The starting design is a 113-residue nanobody set against a bacterial GFA family protein, with its three CDR loops and part of its framework spanning a target helix and neighbouring loops. All structures and binding outcomes here are computed predictions, and none comes from an assay.

Target sequence: MSSKGITGQCLCGDIKLVVATPPDHFEACHCDMCRRWGGGAFLAFDGGCDVVVTGTPSVYDSSEWAERGFCGSCGSHLFYRIKQNQQYMLPMGLFPELKQTPFTQEIFIDEKPSYYGFANETKKMTGEEAFAAFAAQGRENEE

Starting binder sequence: EVQLVESGGGVVQPGGSLRLSCVASRIDIKIAFMAWYRQTPGNQRDWLATIIPDGRTYYADSVKGRFTVSRDNAKNTVYLQMNSLRPEDTALYYCRDVFLKYWGQGTLVTVSS

Predicted complex (target, then binder):
Amino acid sequence: MSSKGITGQCLCGDIKLVVATPPDHFEACHCDMCRRWGGGAFLAFDGGCDVVVTGTPSVYDSSEWAERGFCGSCGSHLFYRIKQNQQYMLPMGLFPELKQTPFTQEIFIDEKPSYYGFANETKKMTGEEAFAAFAAQGRENEE
Amino acid sequence: EVQLVESGGGVVQPGGSLRLSCVASRIDIKIAFMAWYRQTPGNQRDWLATIIPDGRTYYADSVKGRFTVSRDNAKNTVYLQMNSLRPEDTALYYCRDVFLKYWGQGTLVTVSS
């Protein structure tokens, strides 16, 4: 595989995702909804708006601005997606090529429970700080 | 096409108050992250406040306690209430749809000495 484009899939293979621009970093989200959804921090990267999905994911309308996709057959969590612009946040684990991608950022650190932590050196932001950074930089806003 | 139109700027004395409005067209602010920024000449736009669809609000430290962001979904309008204004609040004020990355034209606030 070249550094252009990466492919991920659900556990059963029914749903495949192609991301045109591979990420240069990823983050963890510790918010209450992400932890309830996946059982822990959501380790994800910004896939942008040009993600191609093959197959038919089940979609849950999780908030007024976002939705979460999963495979109806095997239950694999596939994406968090912004409704307004169709921007995808994608689980790192779906993309086996991403073993070297730096873990640089943790958001909603104020919602992280005390029973876990990452040894990595990361920039840590509260939800308020993450919204401020997102608004100022035009970057994606995690919930 | 999306349009954001700010209004309500003007000249006010230090300690005064002003309410800015941002009327949106061709987007539904009900599902949007809407933010206010300000800019002085030669500088980047500074983030001030954001309101998200469920009504939660977030503020930069420089305006917390003095500025309040709110909205009226029926009028598709976002507001910025500015109290206890200072000369350093003099700037061009913009609203923004964060995910669609649209800006308005801005409305000028001058806090005269």

Numbering is sequential along each chain, not by an antibody scheme. Binder Phe33 and Ile52 lie against target Trp65 and Phe131, while binder Tyr37, Trp47 and Tyr58 meet the helix spanning target Glu128 to Ala136. In CDR3, Asp97 hydrogen-bonds to target Gln84, and Phe99 rests on target Ile82, Asn85 and Phe134. Every replacement is made in the reference, the best binder so far, initially this one.

Design 1 changes alanine 32 to threonine and phenylalanine 33 to leucine. The predicted hold on the target is looser. In the reference's CDR1, Ala32 grazes target Gln84 and Phe33 bridges target Trp65 and Phe131. Leucine may fill that aromatic site less well, but the variant cannot be placed reliably.

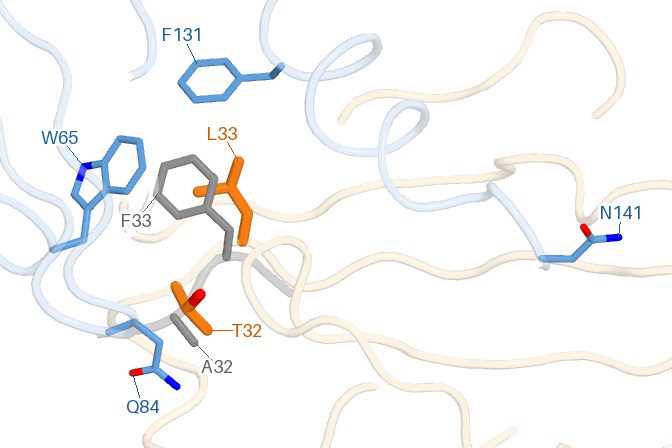
Phenylalanine 33 to leucine and alanine 32 to threonine near target Trp65, Gln84 and Phe131, with old side chains gray, new ones orange and target residues blue. Each close-up shows one of several predicted models, with close polar atoms joined by dashes; the description keeps to bonds found in a majority of the models.

Design 2 takes arginine 56 to lysine and leucine 100 to proline. The prediction is a large loss of affinity. Beforehand, Arg56 only brushes target Trp65, while Leu100 leans on target Gln84. No dependable pose emerges, though proline could both remove that packing and distort CDR3.

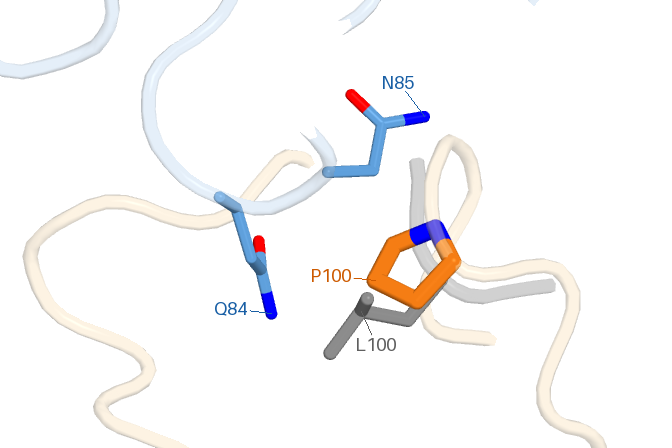
Leucine 100 to proline beside target Gln84 and Asn85.

Design 3 changes phenylalanine 33 to valine and arginine 56 to leucine, and modelled complex formation suffers greatly. The new contacts are uncertain. Valine is probably too short to span target Trp65 and Phe131 as the ring does, although losing the charge at binder position 56 may also matter.

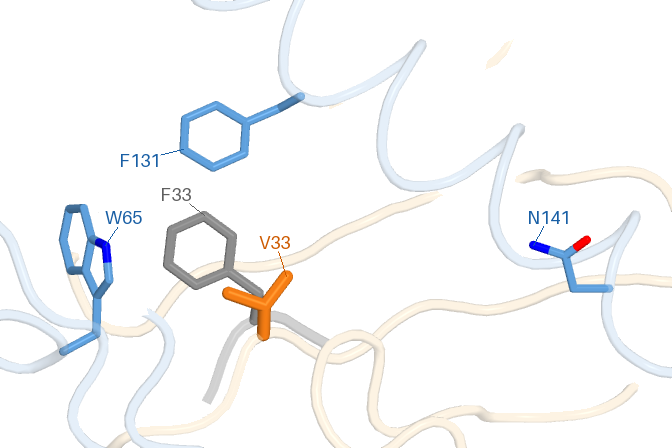
Phenylalanine 33 to valine beside target Trp65 and Phe131.

In design 4, changing valine 98 to isoleucine and phenylalanine 99 to leucine strengthens predicted binding. In CDR3, the longer Ile98 settles on target Ala135, which valine only skims. Leu99 keeps target Asn85 and Phe134 but gives up packing on Ile82 and a backbone hydrogen bond to Asn85. Elsewhere, binder Phe33 gains target Phe134 while binder Ile52 loses target Trp65. The pair may seat the helix better, though these mixed shifts give no clear explanation. This becomes the reference.

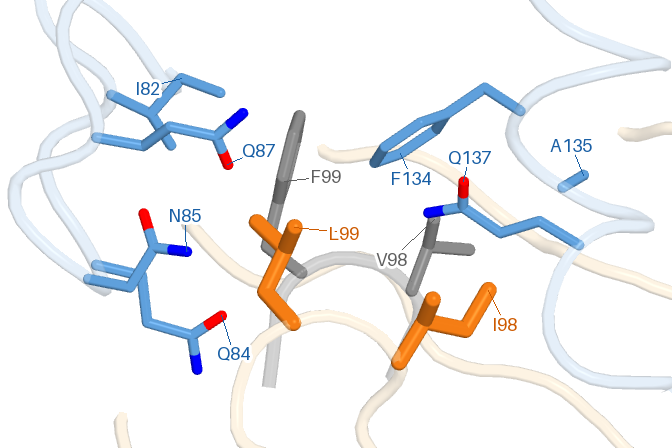
Phenylalanine 99 to leucine and valine 98 to isoleucine among target Ile82, Asn85, Phe134 and Ala135.

With isoleucine 31 to leucine and isoleucine 52 to phenylalanine, design 5 is predicted to outbind the reference by far. Leu31 eases away from target Lys83 and Gln84. In CDR2, where Ile52 reaches only target Phe131, Phe52 also meets Trp65, Phe134 and Ala135, plausibly filling a hydrophobic hollow between loop and helix. Binder Tyr37 and Thr50 gain hydrogen bonds to the backbone of target Gln137 and Ala135, respectively. Neither replacement is tested alone, and both pass into the new reference.

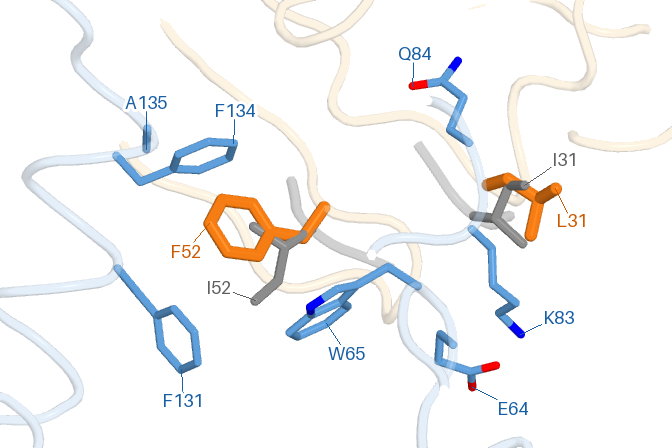
Isoleucine 52 to phenylalanine and isoleucine 31 to leucine among target Trp65, Gln84, Phe131 and Phe134.

With tyrosine 58 to phenylalanine and aspartate 97 to asparagine, design 6 has weaker computed binding than the reference. Phe58 keeps the helix packing but lacks the hydroxyl that bonds to target Glu128, and binder Arg56 loses its salt bridge to that glutamate. Asn97 still bonds to target Gln84, so the cost may lie around Glu128.

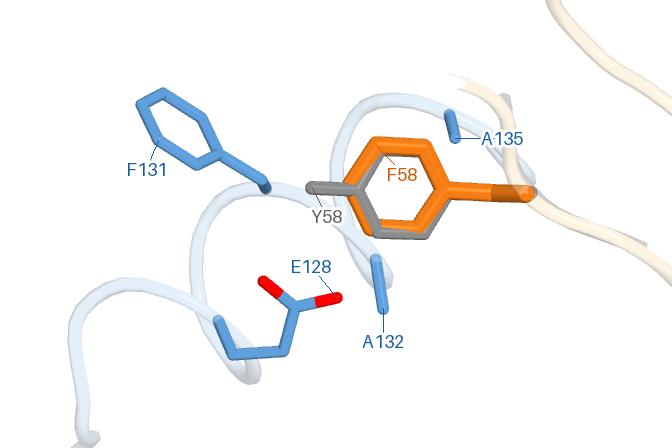
Tyrosine 58 to phenylalanine beside target Glu128, Phe131, Ala132 and Ala135.

Design 7 changes aspartate 54 to methionine and arginine 96 to histidine. The modelled grip loosens. Met54 retains target Trp65 but not Glu64, and His96 drops a faint contact with target Glu143. Binder Phe52 and Pro53 also lose target Trp65 and Glu64, respectively, suggesting a less snug CDR2.

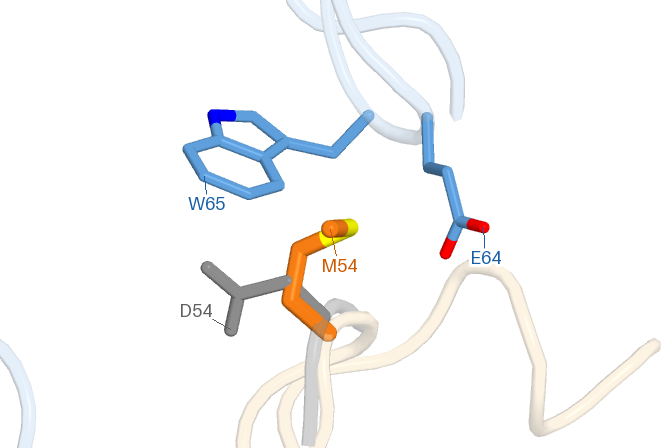
Aspartate 54 to methionine beside target Glu64 and Trp65.

Design 8 takes proline 53 to tyrosine and leucine 99 to isoleucine. Predicted affinity falls sharply. Tyr53 still meets target Glu64 and Trp65, but binder Asp54 loses both and Phe52 loses Trp65. Ile99 lets go of target Ile82, which Leu99 reaches in the current reference. Proline's rigidity may be what holds its neighbours in place.

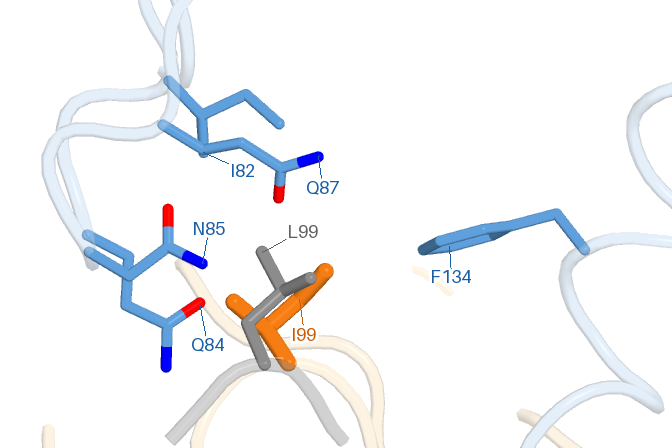
Leucine 99 to isoleucine among target Ile82, Asn85 and Phe134.

Design 9 changes tyrosine 58 to methionine and isoleucine 98 to tryptophan, with a large computed loss in complex formation. Its placement is unresolved. Methionine lacks the ring and hydroxyl that Tyr58 lays on the target helix, and tryptophan may crowd the spot where Ile98 meets target Phe134 and Gln137.

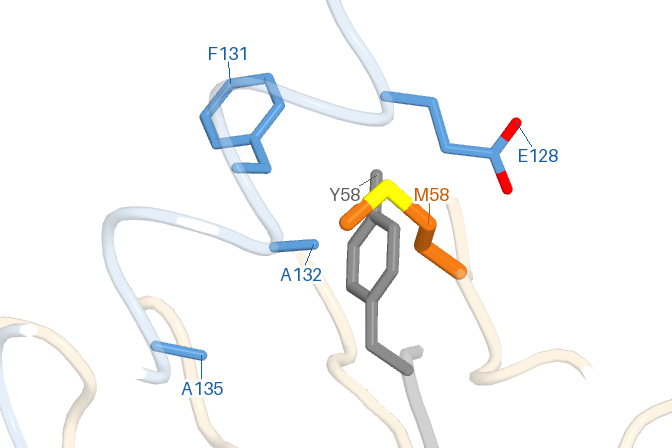
Tyrosine 58 to methionine beside target Glu128, Phe131, Ala132 and Ala135.

In design 10, changing phenylalanine 33 to tryptophan and leucine 100 to glutamine greatly weakens predicted binding. The reference has Phe33 against target Trp65 and Phe134, and Leu100 against target Gln84 and Asn85. An oversized ring or lost nonpolar packing could be responsible, but there is no trustworthy pose to check.

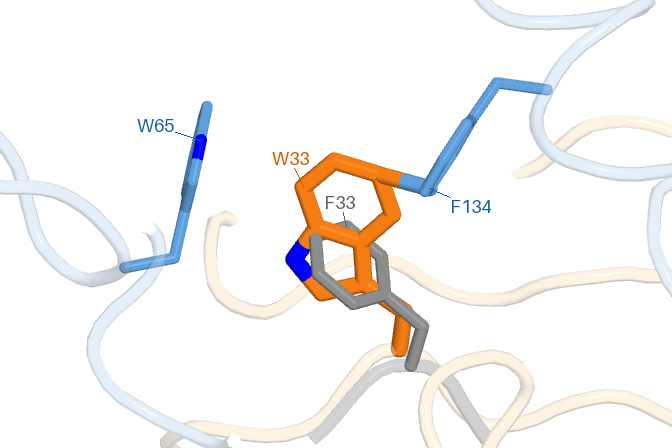
Phenylalanine 33 to tryptophan beside target Trp65 and Phe134.

With proline 53 to lysine and isoleucine 98 to glutamate, design 11 is expected to fall far short of the reference. No convincing arrangement is found. Lysine may loosen the turn lying on target Glu64 and Trp65, while glutamate would put a charge against nonpolar target Phe134.

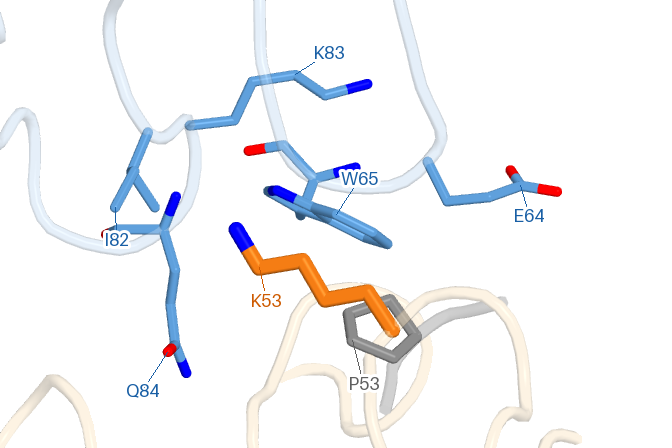
Proline 53 to lysine, overlaid on the reference pose, near target Glu64 and Trp65.

With isoleucine 27 to asparagine and aspartate 54 to asparagine, design 12 has about the same predicted binding as the reference. Asn27 sheds a marginal contact with target Gln84. Asn54 sits on target Glu64 and Trp65 as aspartate does, suggesting that the charge is dispensable. Neither replacement is kept.

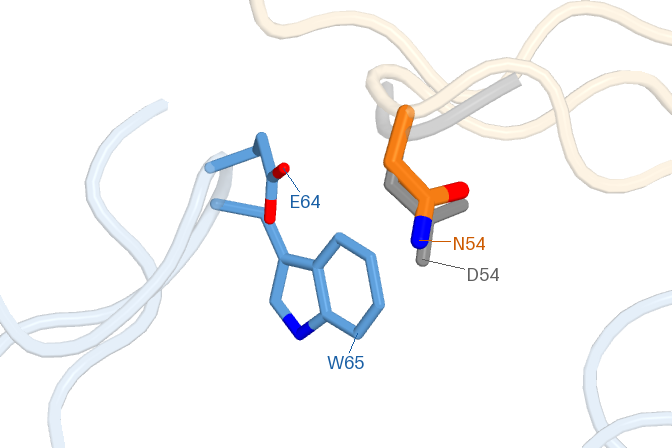
Aspartate 54 to asparagine beside target Glu64 and Trp65.

Design 13 changes tyrosine 58 to asparagine and arginine 96 to threonine. The computed hold is far looser. Arg96 scarcely reaches target Glu143, whereas Tyr58 covers target Glu128, Phe131, Ala132 and Ala135. The missing ring seems the likelier cause, though the variant's contacts cannot be established.

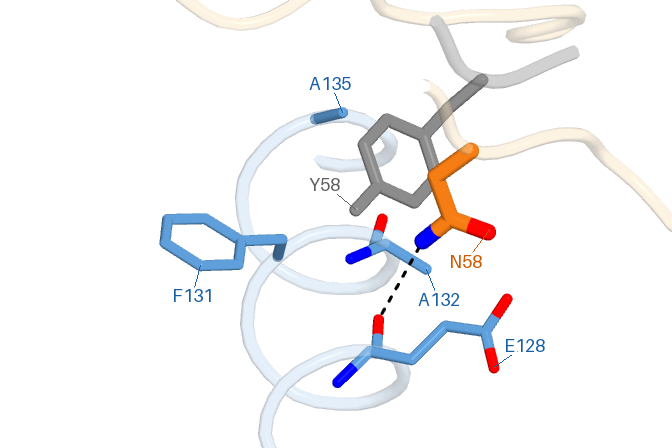
Tyrosine 58 to asparagine beside target Glu128, Phe131, Ala132 and Ala135.

Design 14 takes alanine 32 to serine and aspartate 97 to histidine. The prediction is a steep drop in affinity. Ser32 gains a hydrogen bond to target Gln84 and His97 keeps one, yet binder Tyr37 loses its bond to target Gln137, and binder Pro53 and Leu99 leave target Glu64 and Ile82. Added bulk near Gln84 may shift the wider interface.

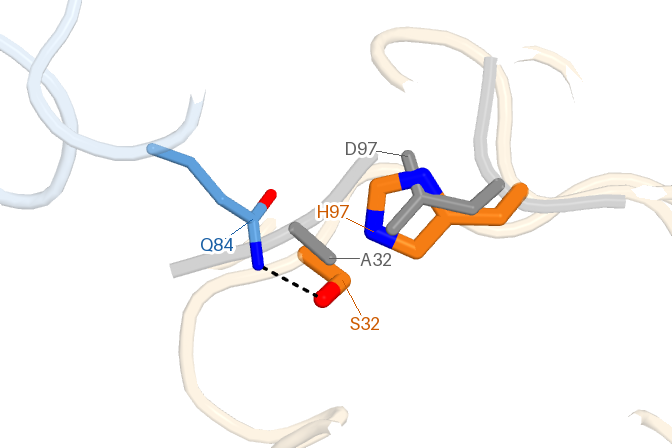
Aspartate 97 to histidine and alanine 32 to serine beside target Gln84.

Design 15 changes leucine 31 to phenylalanine and arginine 56 to lysine, at a cost to modelled complex formation. Phe31, like leucine, makes only glancing contact. Lys56 preserves the salt bridge to target Glu128 but not the packing on target Phe131, which arginine's flat guanidinium group may suit better.

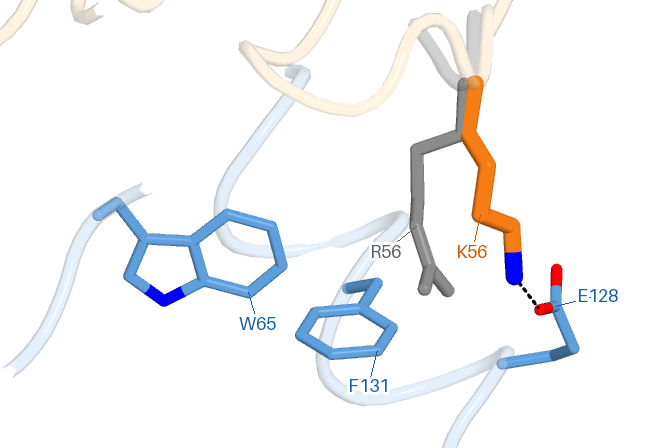
Arginine 56 to lysine among target Trp65, Glu128 and Phe131.

In design 16, changing tyrosine 58 to glycine and aspartate 97 to histidine severely weakens predicted binding. Glycine removes the side chain covering the target helix, and histidine again adds bulk by target Gln84. Either could contribute, and the pose remains uncertain.

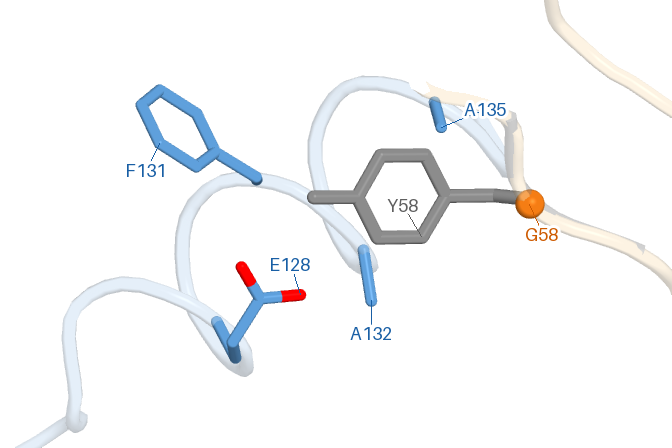
Tyrosine 58 to glycine, overlaid on the reference pose, near target Glu128, Phe131, Ala132 and Ala135.

The best overall is design 5, predicted to bind far better than the start. It carries isoleucine 31 to leucine, isoleucine 52 to phenylalanine, valine 98 to isoleucine and phenylalanine 99 to leucine, and its interface is modelled with confidence.

Final binder sequence: EVQLVESGGGVVQPGGSLRLSCVASRIDIKLAFMAWYRQTPGNQRDWLATIFPDGRTYYADSVKGRFTVSRDNAKNTVYLQMNSLRPEDTALYYCRDILLKYWGQGTLVTVSS

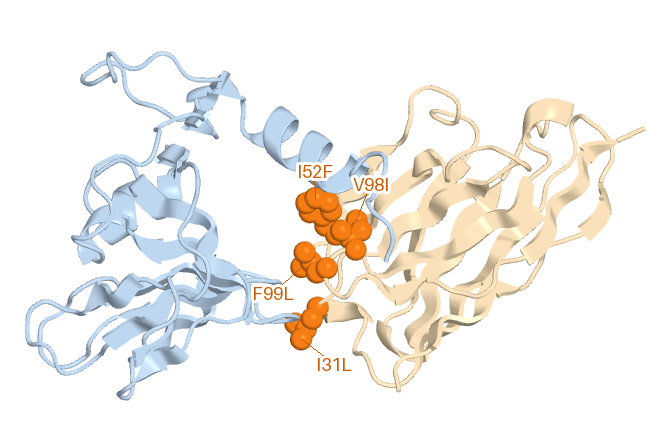
The whole final complex, with the target pale blue, the binder pale orange and side chains that differ from the start as orange spheres.

Because replacements come in pairs, preferences at single positions are inferences. The predictions favor phenylalanines at binder positions 33 and 52 against target Trp65 and Phe134, with Pro53 and a small polar residue at 54 beside target Glu64. At target Glu128 and Phe131, they favor binder Arg56 and Tyr58, each combining a polar bond with packing, while binder Tyr37, Trp47 and Thr50 bond to the target backbone. In CDR3, they favor compact Asp97 facing target Gln84, followed by aliphatic Ile98, Leu99 and Leu100. They argue against resizing binder position 33, stripping the ring or hydroxyl from 58, replacing the proline at 53, enlarging 97, and putting a bulky ring, a charge or a proline into that aliphatic stretch.